# Substitutions in an antibody Fv modelled against ribonuclease VapC

The target was ribonuclease VapC from Chloroflexota: MTYLVDSDWVADYLKGRPGAVTLLDRLFPDGIAISIVTFAEVCEGIYYGRDPKRNEQIFRRFLEGVIVVGISRPIARRFALIRGNLRAKGQLIPQPDLFIAATALHHRFTLLTRNAKDFERIHDLKLYQSELPAG

The starting Fv, numbered sequentially along each chain, was: VH: EVQLVQSGAEVKKPGESLKISCKGSGYIFTSYWIGWVRQMPGKGLEWMGIIYPDDSDTRYSPSFQGQVTISADKSISTAYLQWSSLKASDTAMYYCAREDPLRFAFEFWGQGTLVTVSS VL: DIVMTQSPDSLAVSLGERATINCKSSQSLLTLLLGQDLLAWYQQKPGQPPKLLIYWASTRASGVPDRFSGSGSGTDFTLTISSLQAEDVAVYYCQQSKGGHATFGQGTKVEIK

Backbone model:
């Protein structure tokens, strides 16, 4: 079972928050992946945040332990189907989140997120249920 | 140059309150954890807790949970260690130290603040 | 939660000889994602704050002489001073940072024999 980790969990890990460090370390034997969308969101936070050179070095070290997953044509098609369905119901969520969801669905990954509320709307998406505190 | 400068020595009586400080300079204060370490006279080092000043995320050793308060004021790059009611057993040297997030080590240390609590 | 035990409690070594300090943790300190043991070594000379020597079990901090080396993984760790100098008289502490809160070993005093 591979876990697709969103940007909030990655950011907490990069800050060394004990809860995030403990959880991602525990899940690592099963496989840790991030979407290329999550990669981009973390990079934005680094480039336009404080101390970008140091934070880029930290992120580079994190990336040695994970798989970055791109957006393929099948993932893009799934994104389109999910988005159209949610639009018809008046339940749209941000497009970056929809790409993350489409990635998880295509690869049958379990999504690790702090924002389960938005993702619960998406049929068949597996969400990691964590009892651990955020950090 | 990274520096952590602590407030001066304190002599107190049991039951009094106290707040000591640790001012960071020469680096981005909100990018690192600040930890507090106790050393009782003639004894070893004791990890008390850490704070991430950007959002005040604070973690305590179980031995110190509820015994002290760790806080920070990021507008003046200062961390604090605070007691509401001192005990004689709080007599010790107290260090602040900066921890790098993924190295998990105290790379820079303050000079220490000696706190003496006696009746 | 994680108990750190150093041995010996004190150590006397002749100048120029090897000093060896052991540290054992009650749980593995290896992080699988980072691939690093979250163990550090500190030196504390009398009247001074501690100084970081080693982090990630074996990585020397900036400015630390080559005679200091760290080794081990998991639960068993060693600090080695390959050729003891007079200025190395100090108390040495190991520290774990993998638990929800960090803990120090009890310390090892190193003296000249």
């Amino acid at each position: 079972m591979t876990y697709l980790v969103d940007s909030d969990w990655v950011a907490d890990y990069l800050k060394g928050r004990p809860g995030a460090v403990t959880l991602l370390d525990r899940l690592f034997p099963d496989g840790i992946a991030i979407s290329i969308v999550t990669f981009a969101e973390v990079c934005e936070g680094i480039y336009y945040g404080r101390d970008p050179k140091r934070n880029e070095q930290i992120f580079r070290r994190f990336l040695e332990g994970v798989i970055v997953v791109g957006i393929s044509r099948p993932i893009a098609r799934r994104f389109a189907l999910i988005r159209g369905n949610l639009r018809a119901k008046g339940q749209l969520i941000p497009q970056p989140d929809l790409f993350i969801a489409a990635t998880a669905l295509h690869h049958r990954f379990t999504l690790l997120t702090r924002n389960a509320k938005d993702f619960e709307r998406i049929h068949d998406l597996k969400l990691y249920q964590s009892e651990l505190p955020a950090g | 140059e990274v520096q952590l400068v602590q407030s001066g020595a304190e002599v107190k009586k049991p039951g009094e309150s106290l707040k000591i400080s640790c001012k960071g300079s020469g680096y981005i204060f909100t990018s690192y954890w600040i930890g507090w370490v106790r050393q009782m006279p003639g004894k070893g080092l004791e990890w008390m807790g850490i704070i991430y000043p950007d959002d005040s995320d604070t973690r305590y050793s179980p031995s110190f949970q509820g015994q002290v308060t760790i806080s920070a004021d990021k507008s003046i790059s200062t961390a604090y260690l605070q007691w509401s009611s001192l005990k004689a057993s709080d007599t010790a040297m107290y260090y602040c130290a900066r921890e790098d997030p993924l190295r998990f080590a105290f790379e820079f240390w303050g000079q220490g603040t000696l706190v003496t609590v006696s009746s | 939660d994680i108990v750190m035990t150093q041995s010996p409690d004190s150590l006397a070594v002749s100048l120029g000889e090897r000093a060896t300090i052991n540290c054992k943790s009650s749980q593995s300190l290896l992080t699988l994602l980072l691939g690093q043991d979250l163990l550090a070594w500190y030196q504390q000379k009398p009247g001074q704050p501690p100084k970081l020597l080693i982090y990630w079990a074996s990585t020397r901090a900036s400015g630390v002489p080559d005679r200091f080396s760290g080794s081990g993984s998991g639960t068993d760790f060693t600090l080695t001073i390959s050729s003891l100098q007079a200025e190395d008289v100090a108390v040495y502490y190991c520290q774990q940072s993998k638990g929800g809160h960090a803990t120090f070993g009890q310390g090892t005093k190193v003296e000249i024999k």

All structures and binding effects here came from computer predictions of the interface, not from measurements.

## The heavy-chain loops

The first trial, S to N at position 31 in heavy CDR1, was predicted to diminish binding. Both side chains only grazed target R50, D51 and R54, so the longer amide gained nothing. Elsewhere, heavy R59 lost its hydrogen bond to the backbone of target G135, though the local contacts did not explain why.

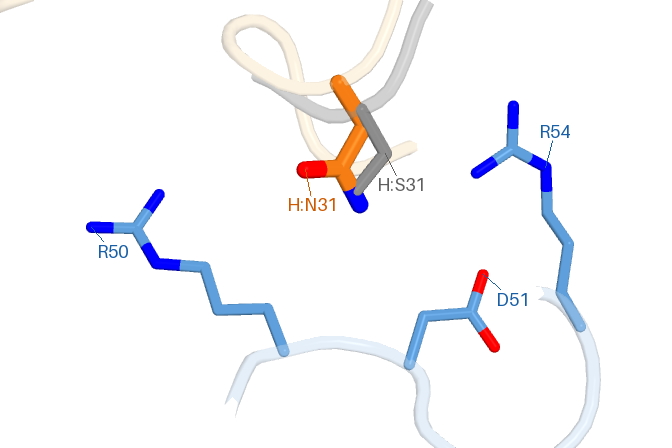
Heavy S to N at position 31 beside target R50, D51 and R54, with the old side chain gray, the new one orange and the target's residues blue. Each close-up shows one of several predicted models, with close polar atoms joined by dashes; the discussion ignores those that don't recur across predictions.

Trial 2 combined Y to W at position 52 in heavy CDR2 with F to W at position 104 in heavy CDR3, and was predicted to bind far more weakly. Heavy Y52 had rested against target K15, and heavy F104 against target G16 and V21. The variant could not be placed reliably. One or both sites may have lacked room for tryptophan.

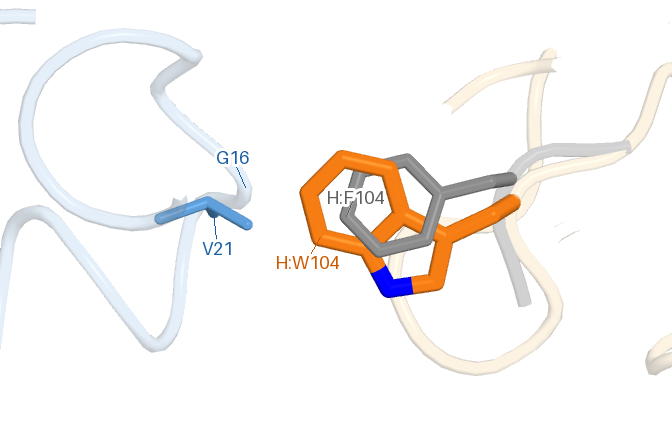
Heavy F to W at position 104, laid onto the earlier design's pose near target G16 and V21.

In trial 3, P to I at position 101 in heavy CDR3 was predicted to boost binding. Proline had touched target K15 and R54, whereas the branched isoleucine reached G16 and I58. Heavy W33 gained packing against target G16 and P18, and heavy D54 formed a salt bridge with target R50. Those gains may have outweighed the loss of contacts between heavy F104 and target G16, and between light K98 and target D25. This became the best design so far.

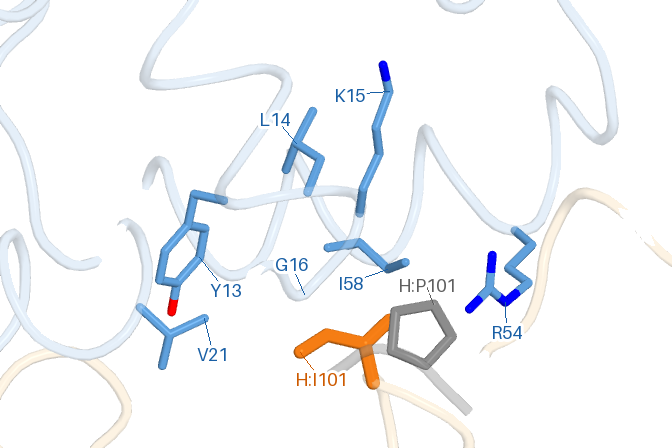
Heavy P to I at position 101 among target K15, G16, R54 and I58.

Trial 4 made three heavy-chain substitutions: Y to E at position 32 in CDR1, and Y to M at position 52 and R to V at position 59 in CDR2. It was predicted to bind more weakly. Heavy E32 traded tyrosine's packing and hydrogen bond with target R54 for a salt bridge, and heavy M52 only brushed target K15. Heavy V59 lay against target R17 and P18, but its side chain could not hydrogen-bond to G135. New contacts elsewhere, including a salt bridge from heavy D55 to target K15, apparently did not cover the losses.

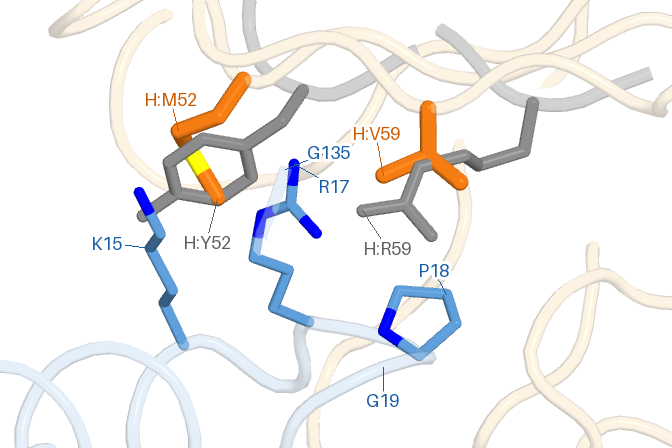
Heavy R to V at position 59 and Y to M at position 52, with target K15, R17, P18 and G135.

## The light chain and the patch around target D25 and F28

Trial 5 paired T to N at position 31 in light CDR1 with G to N at position 99 in light CDR3, and was predicted to bind more tightly. Light N31 settled against target D25, which threonine had only grazed. Light N99 came just within reach of target P18 and T22, where glycine had made no lasting contact. Light K98 regained its salt bridge to target D25, although light L33 lost a backbone hydrogen bond there and heavy D100 lost its salt bridge to target R54. A better polar fit around D25 was a plausible cause, but neither substitution was tested alone. Both were carried forward.

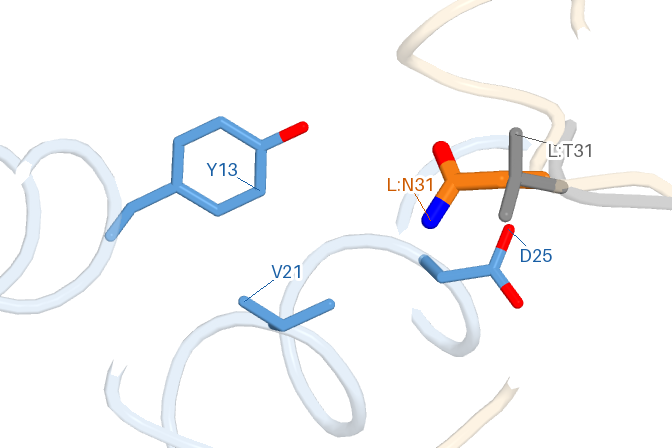
Light T to N at position 31 near target Y13, V21 and D25.

Trial 6, T to E at position 30 in heavy CDR1 with L to A at position 33 in light CDR1, was predicted to diminish binding sharply. Heavy E30 turned a hydrogen bond with target R50 into a salt bridge. Light L33 had nestled among target Y13, F28, F62 and G65, but alanine reached only F28. Emptying this largely aromatic pocket seemed the likelier cost, since a surface salt bridge seldom repays lost hydrophobic burial.

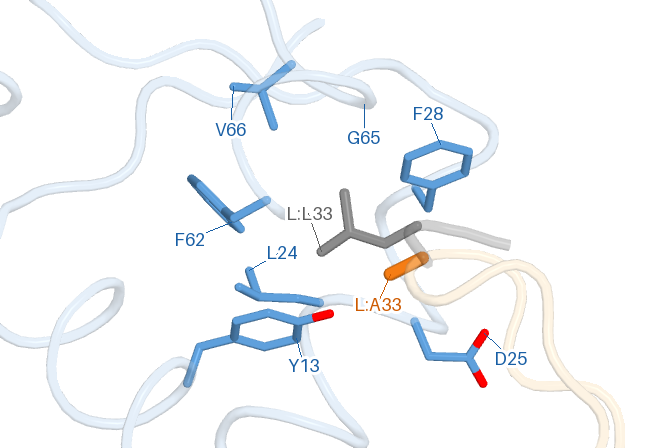
Light L to A at position 33 among target Y13, F28, F62 and G65.

Trial 7 changed L to P at position 32 and Q to E at position 36, both in light CDR1. The pair was predicted to bind much more weakly, and no dependable complex emerged. Light L32 had lain against target F28 and P29 and made a backbone hydrogen bond to D25, while light Q36 had only skimmed target R61. Proline lacks a backbone NH and restricts loop shape, making it the likelier cause.

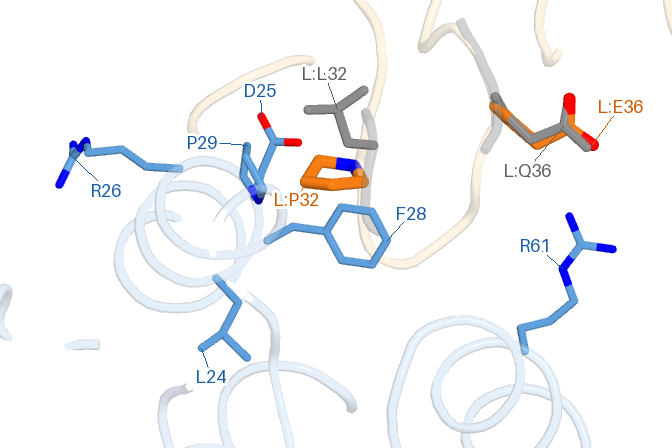
Light L to P at position 32 and Q to E at position 36, laid onto the earlier design's pose near target D25, F28, P29 and R61.

## Both chains along the target's helices

Trial 8, I to P at position 101 in heavy CDR3, was predicted to leave binding about the same. Isoleucine had been in contact with target K15 and G16, which the restored proline touched only faintly, while heavy D100 recovered its salt bridge to target R54. Isoleucine's earlier advantage therefore seemed to depend on the surrounding sequence. The best design so far kept I101.

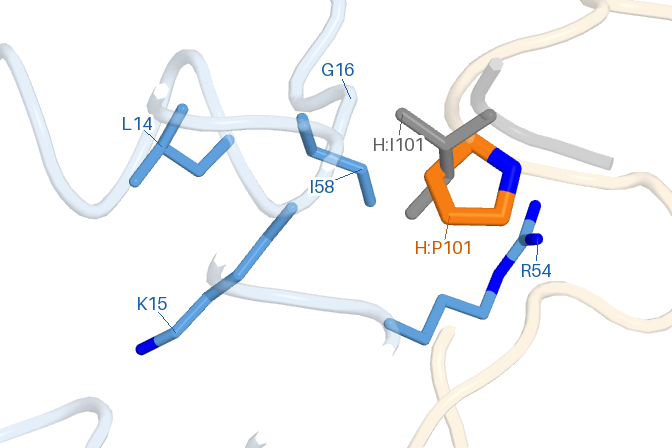
Heavy I to P at position 101 near target K15, G16, R54 and I58.

For trial 9, L to K at position 32 in light CDR1 plus N to D at position 99 in light CDR3, predicted binding was essentially unchanged. Light K32 preserved the backbone hydrogen bond to target D25 and the packing against F28 and P29, probably through its long aliphatic stem. It also formed a salt bridge with D25. Light D99, like the asparagine before it, hardly reached the target. Neither was kept.

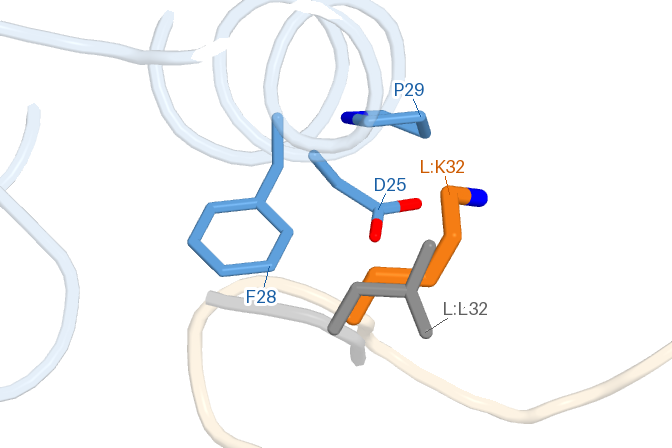
Light L to K at position 32 beside target D25, F28 and P29.

Trial 10 combined D to Q at heavy position 57, in CDR2, with N to Q at light position 31 and L to G at light position 33. It was predicted to bind far more weakly and gave no reliable placement. The substitutions removed the charge that paired with target R17, lengthened the side chain against target D25, and took the leucine out of the aromatic pocket. Any of these could have contributed.

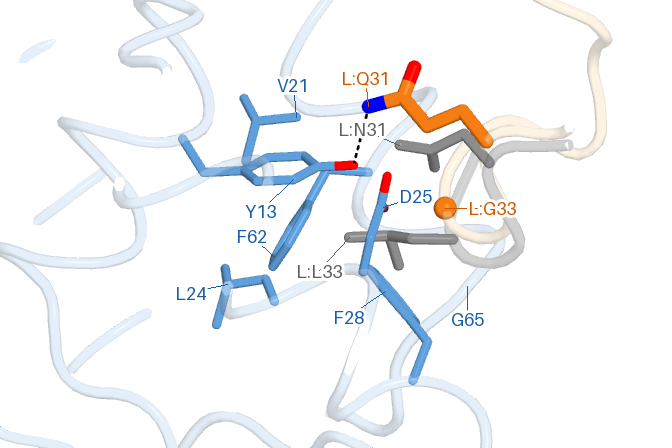
Light L to G at position 33 and N to Q at position 31, with target Y13, D25, F28 and F62.

In trial 11, Y to D at heavy position 32 with N to D at light position 99 was predicted to diminish binding. Heavy D32 formed a salt bridge with target R54 in place of tyrosine's packing and hydrogen bond, and light D99 again only grazed target T22. Because D99 had been tolerated in trial 9, suspicion fell on the loss of tyrosine, whose ring can lie along an arginine side chain.

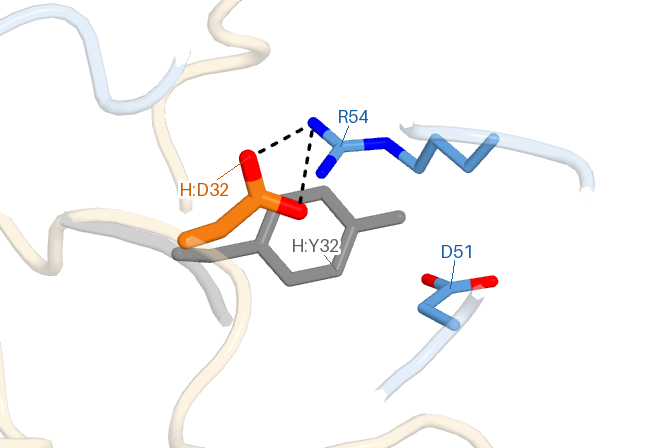
Heavy Y to D at position 32 beside target D51 and R54.

Trial 12 made three substitutions in heavy CDR3: E to Q at position 99, I to P at position 101 and L to E at position 102. Together they were predicted to boost binding. Heavy E102 retained leucine's contact with target I58 and added packing and a salt bridge with R61, on the same helix. Heavy P101 rested on target K15, and heavy F104 regained target G16, while heavy Y32 lost its hydrogen bond to target R54. Heavy position 99 had no stable target contact before or after.

Proline alone had been neutral, so the new charge pair was an attractive explanation, although an indirect effect of heavy Q99 remained possible. All three substitutions entered the best design so far.

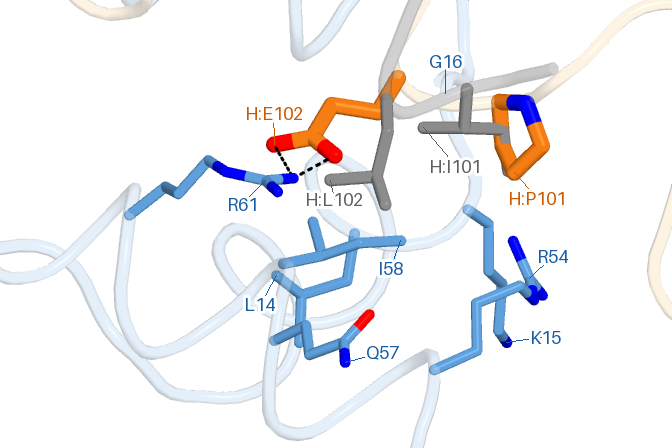
Heavy I to P at position 101 and L to E at position 102, with target K15, I58 and R61.

Trial 13 tested L to K at light position 32 alone, and predicted binding held roughly steady. Lysine again kept leucine's contacts with target D25, F28 and P29 and added a salt bridge to D25. Light K98 already paired with that aspartate, so another positive charge may have offered little. Leucine stayed.

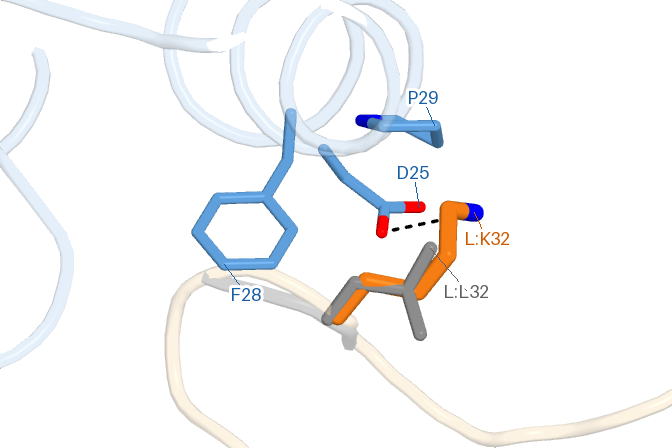
Light L to K at position 32 with target D25, F28 and P29.

Trial 14 brought together Y to E at heavy position 32, R to S at heavy position 59 and L to M at light position 33, and was predicted to bind more weakly. Tyrosine had by then only brushed target D51 and R54. Glutamate formed a salt bridge with R54 but also approached the like charge of D51. Heavy S59 gave up arginine's contacts with target P18 and G135. Light M33 still met target Y13, F28 and F62 but missed L24 and G65. Each substitution thus had a plausible cost.

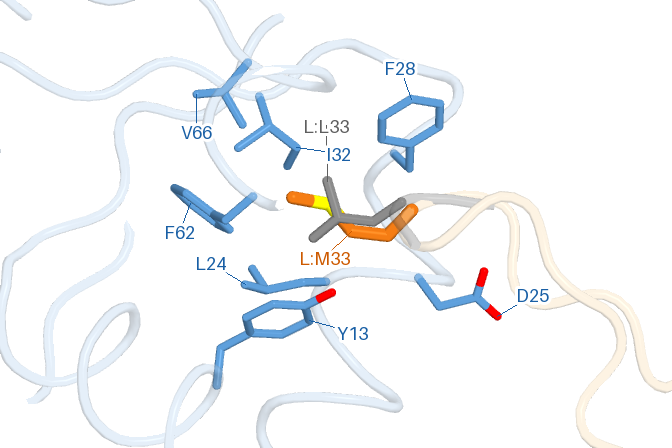
Light L to M at position 33 among target Y13, L24, F28 and F62.

Trial 15, L to F at position 30 and N to Q at position 31 in light CDR1, was predicted to diminish binding. Light position 30 still only skimmed target D25, and position 31 still rested against it. Farther off, heavy D54 lost its salt bridge to target R50, while heavy Y32 regained a hydrogen bond to target R54. The contacts gave no clear explanation.

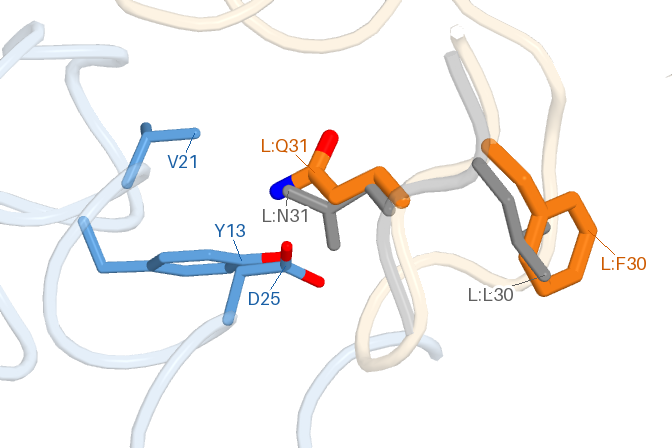
Light N to Q at position 31 and L to F at position 30, near target V21 and D25.

## The heavy chain at the target's G16 and R17 loop

In trial 16, F to D at position 104 in heavy CDR3 was predicted to bind far more weakly. Phenylalanine had covered target G16 and V21, whereas aspartate held no lasting contact. Glycine leaves an open surface for a ring to lie on, and neither it nor valine offers a charged partner, which probably made a short carboxylate a poor match.

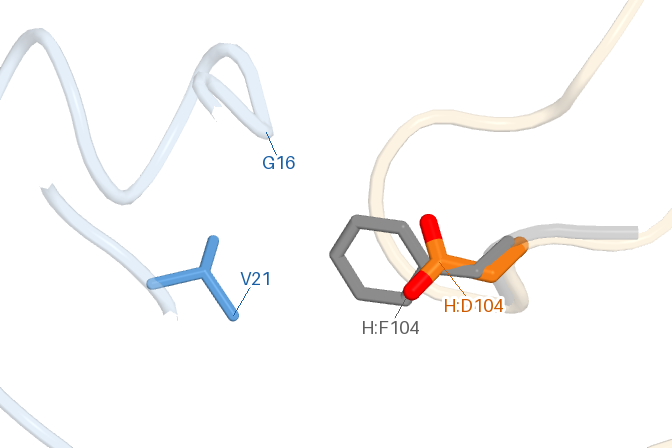
Heavy F to D at position 104 near target G16 and V21.

Trial 17, D to G at position 57 in heavy CDR2, was predicted to diminish binding. Aspartate had formed a salt bridge with target R17, which glycine scarcely touched. Losing that pair was the simplest explanation, though glycine may also have loosened the loop.

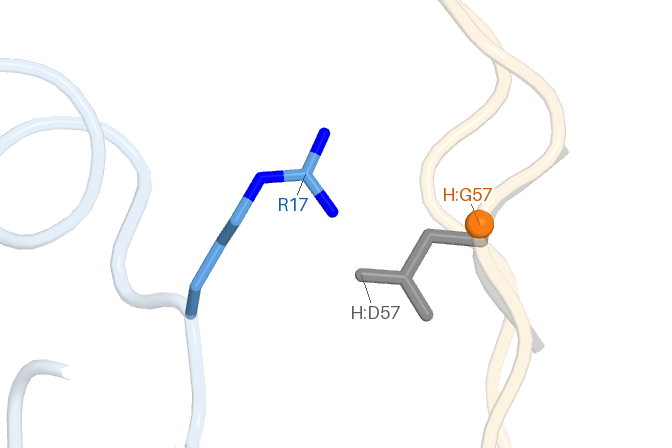
Heavy D to G at position 57 beside target R17.

## The whole interface

The best design overall came from trial 12. It had a confidently modelled interface and was predicted to bind far more tightly than the start. It differed by E to Q at heavy position 99, L to E at heavy position 102, T to N at light position 31 and G to N at light position 99.

Its sequence was: VH: EVQLVQSGAEVKKPGESLKISCKGSGYIFTSYWIGWVRQMPGKGLEWMGIIYPDDSDTRYSPSFQGQVTISADKSISTAYLQWSSLKASDTAMYYCARQDPERFAFEFWGQGTLVTVSS VL: DIVMTQSPDSLAVSLGERATINCKSSQSLLNLLLGQDLLAWYQQKPGQPPKLLIYWASTRASGVPDRFSGSGSGTDFTLTISSLQAEDVAVYYCQQSKNGHATFGQGTKVEIK

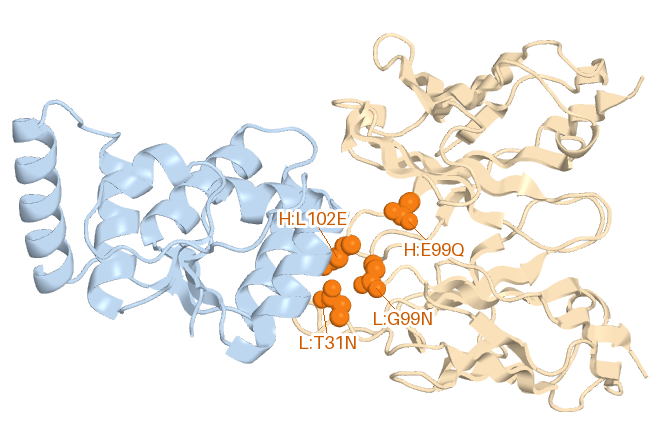
The final complex, with the target pale blue, the binder pale orange and the side chains that differ from the start as orange spheres.

The predictions favored two hydrophobic anchors: heavy F104 over target G16 and V21, and light L33 among target Y13, L24, F28, F62 and G65. Around them, they favored acids facing target arginines, with heavy D55 and D57 at R17, D54 at R50 and E102 at R61. Target D25 was met by the amide of light N31, the positive charge of light K98 and the backbone of light position 32, where leucine or lysine served equally. Heavy W33, Y52 and R59 lined target K15 through P18, although W33 was never varied.

Substitutions at either anchor, acids replacing heavy Y32, shorter residues at heavy position 59, proline at light position 32 and glutamine at light position 31 appeared only in designs predicted to bind more weakly, mostly alongside other changes. The clearest single-substitution warnings were against an acid at heavy position 104, loss of the acid at heavy position 57, and asparagine at heavy position 31. Extra salt bridges were no guarantee, and the predictions favored them where existing packing survived.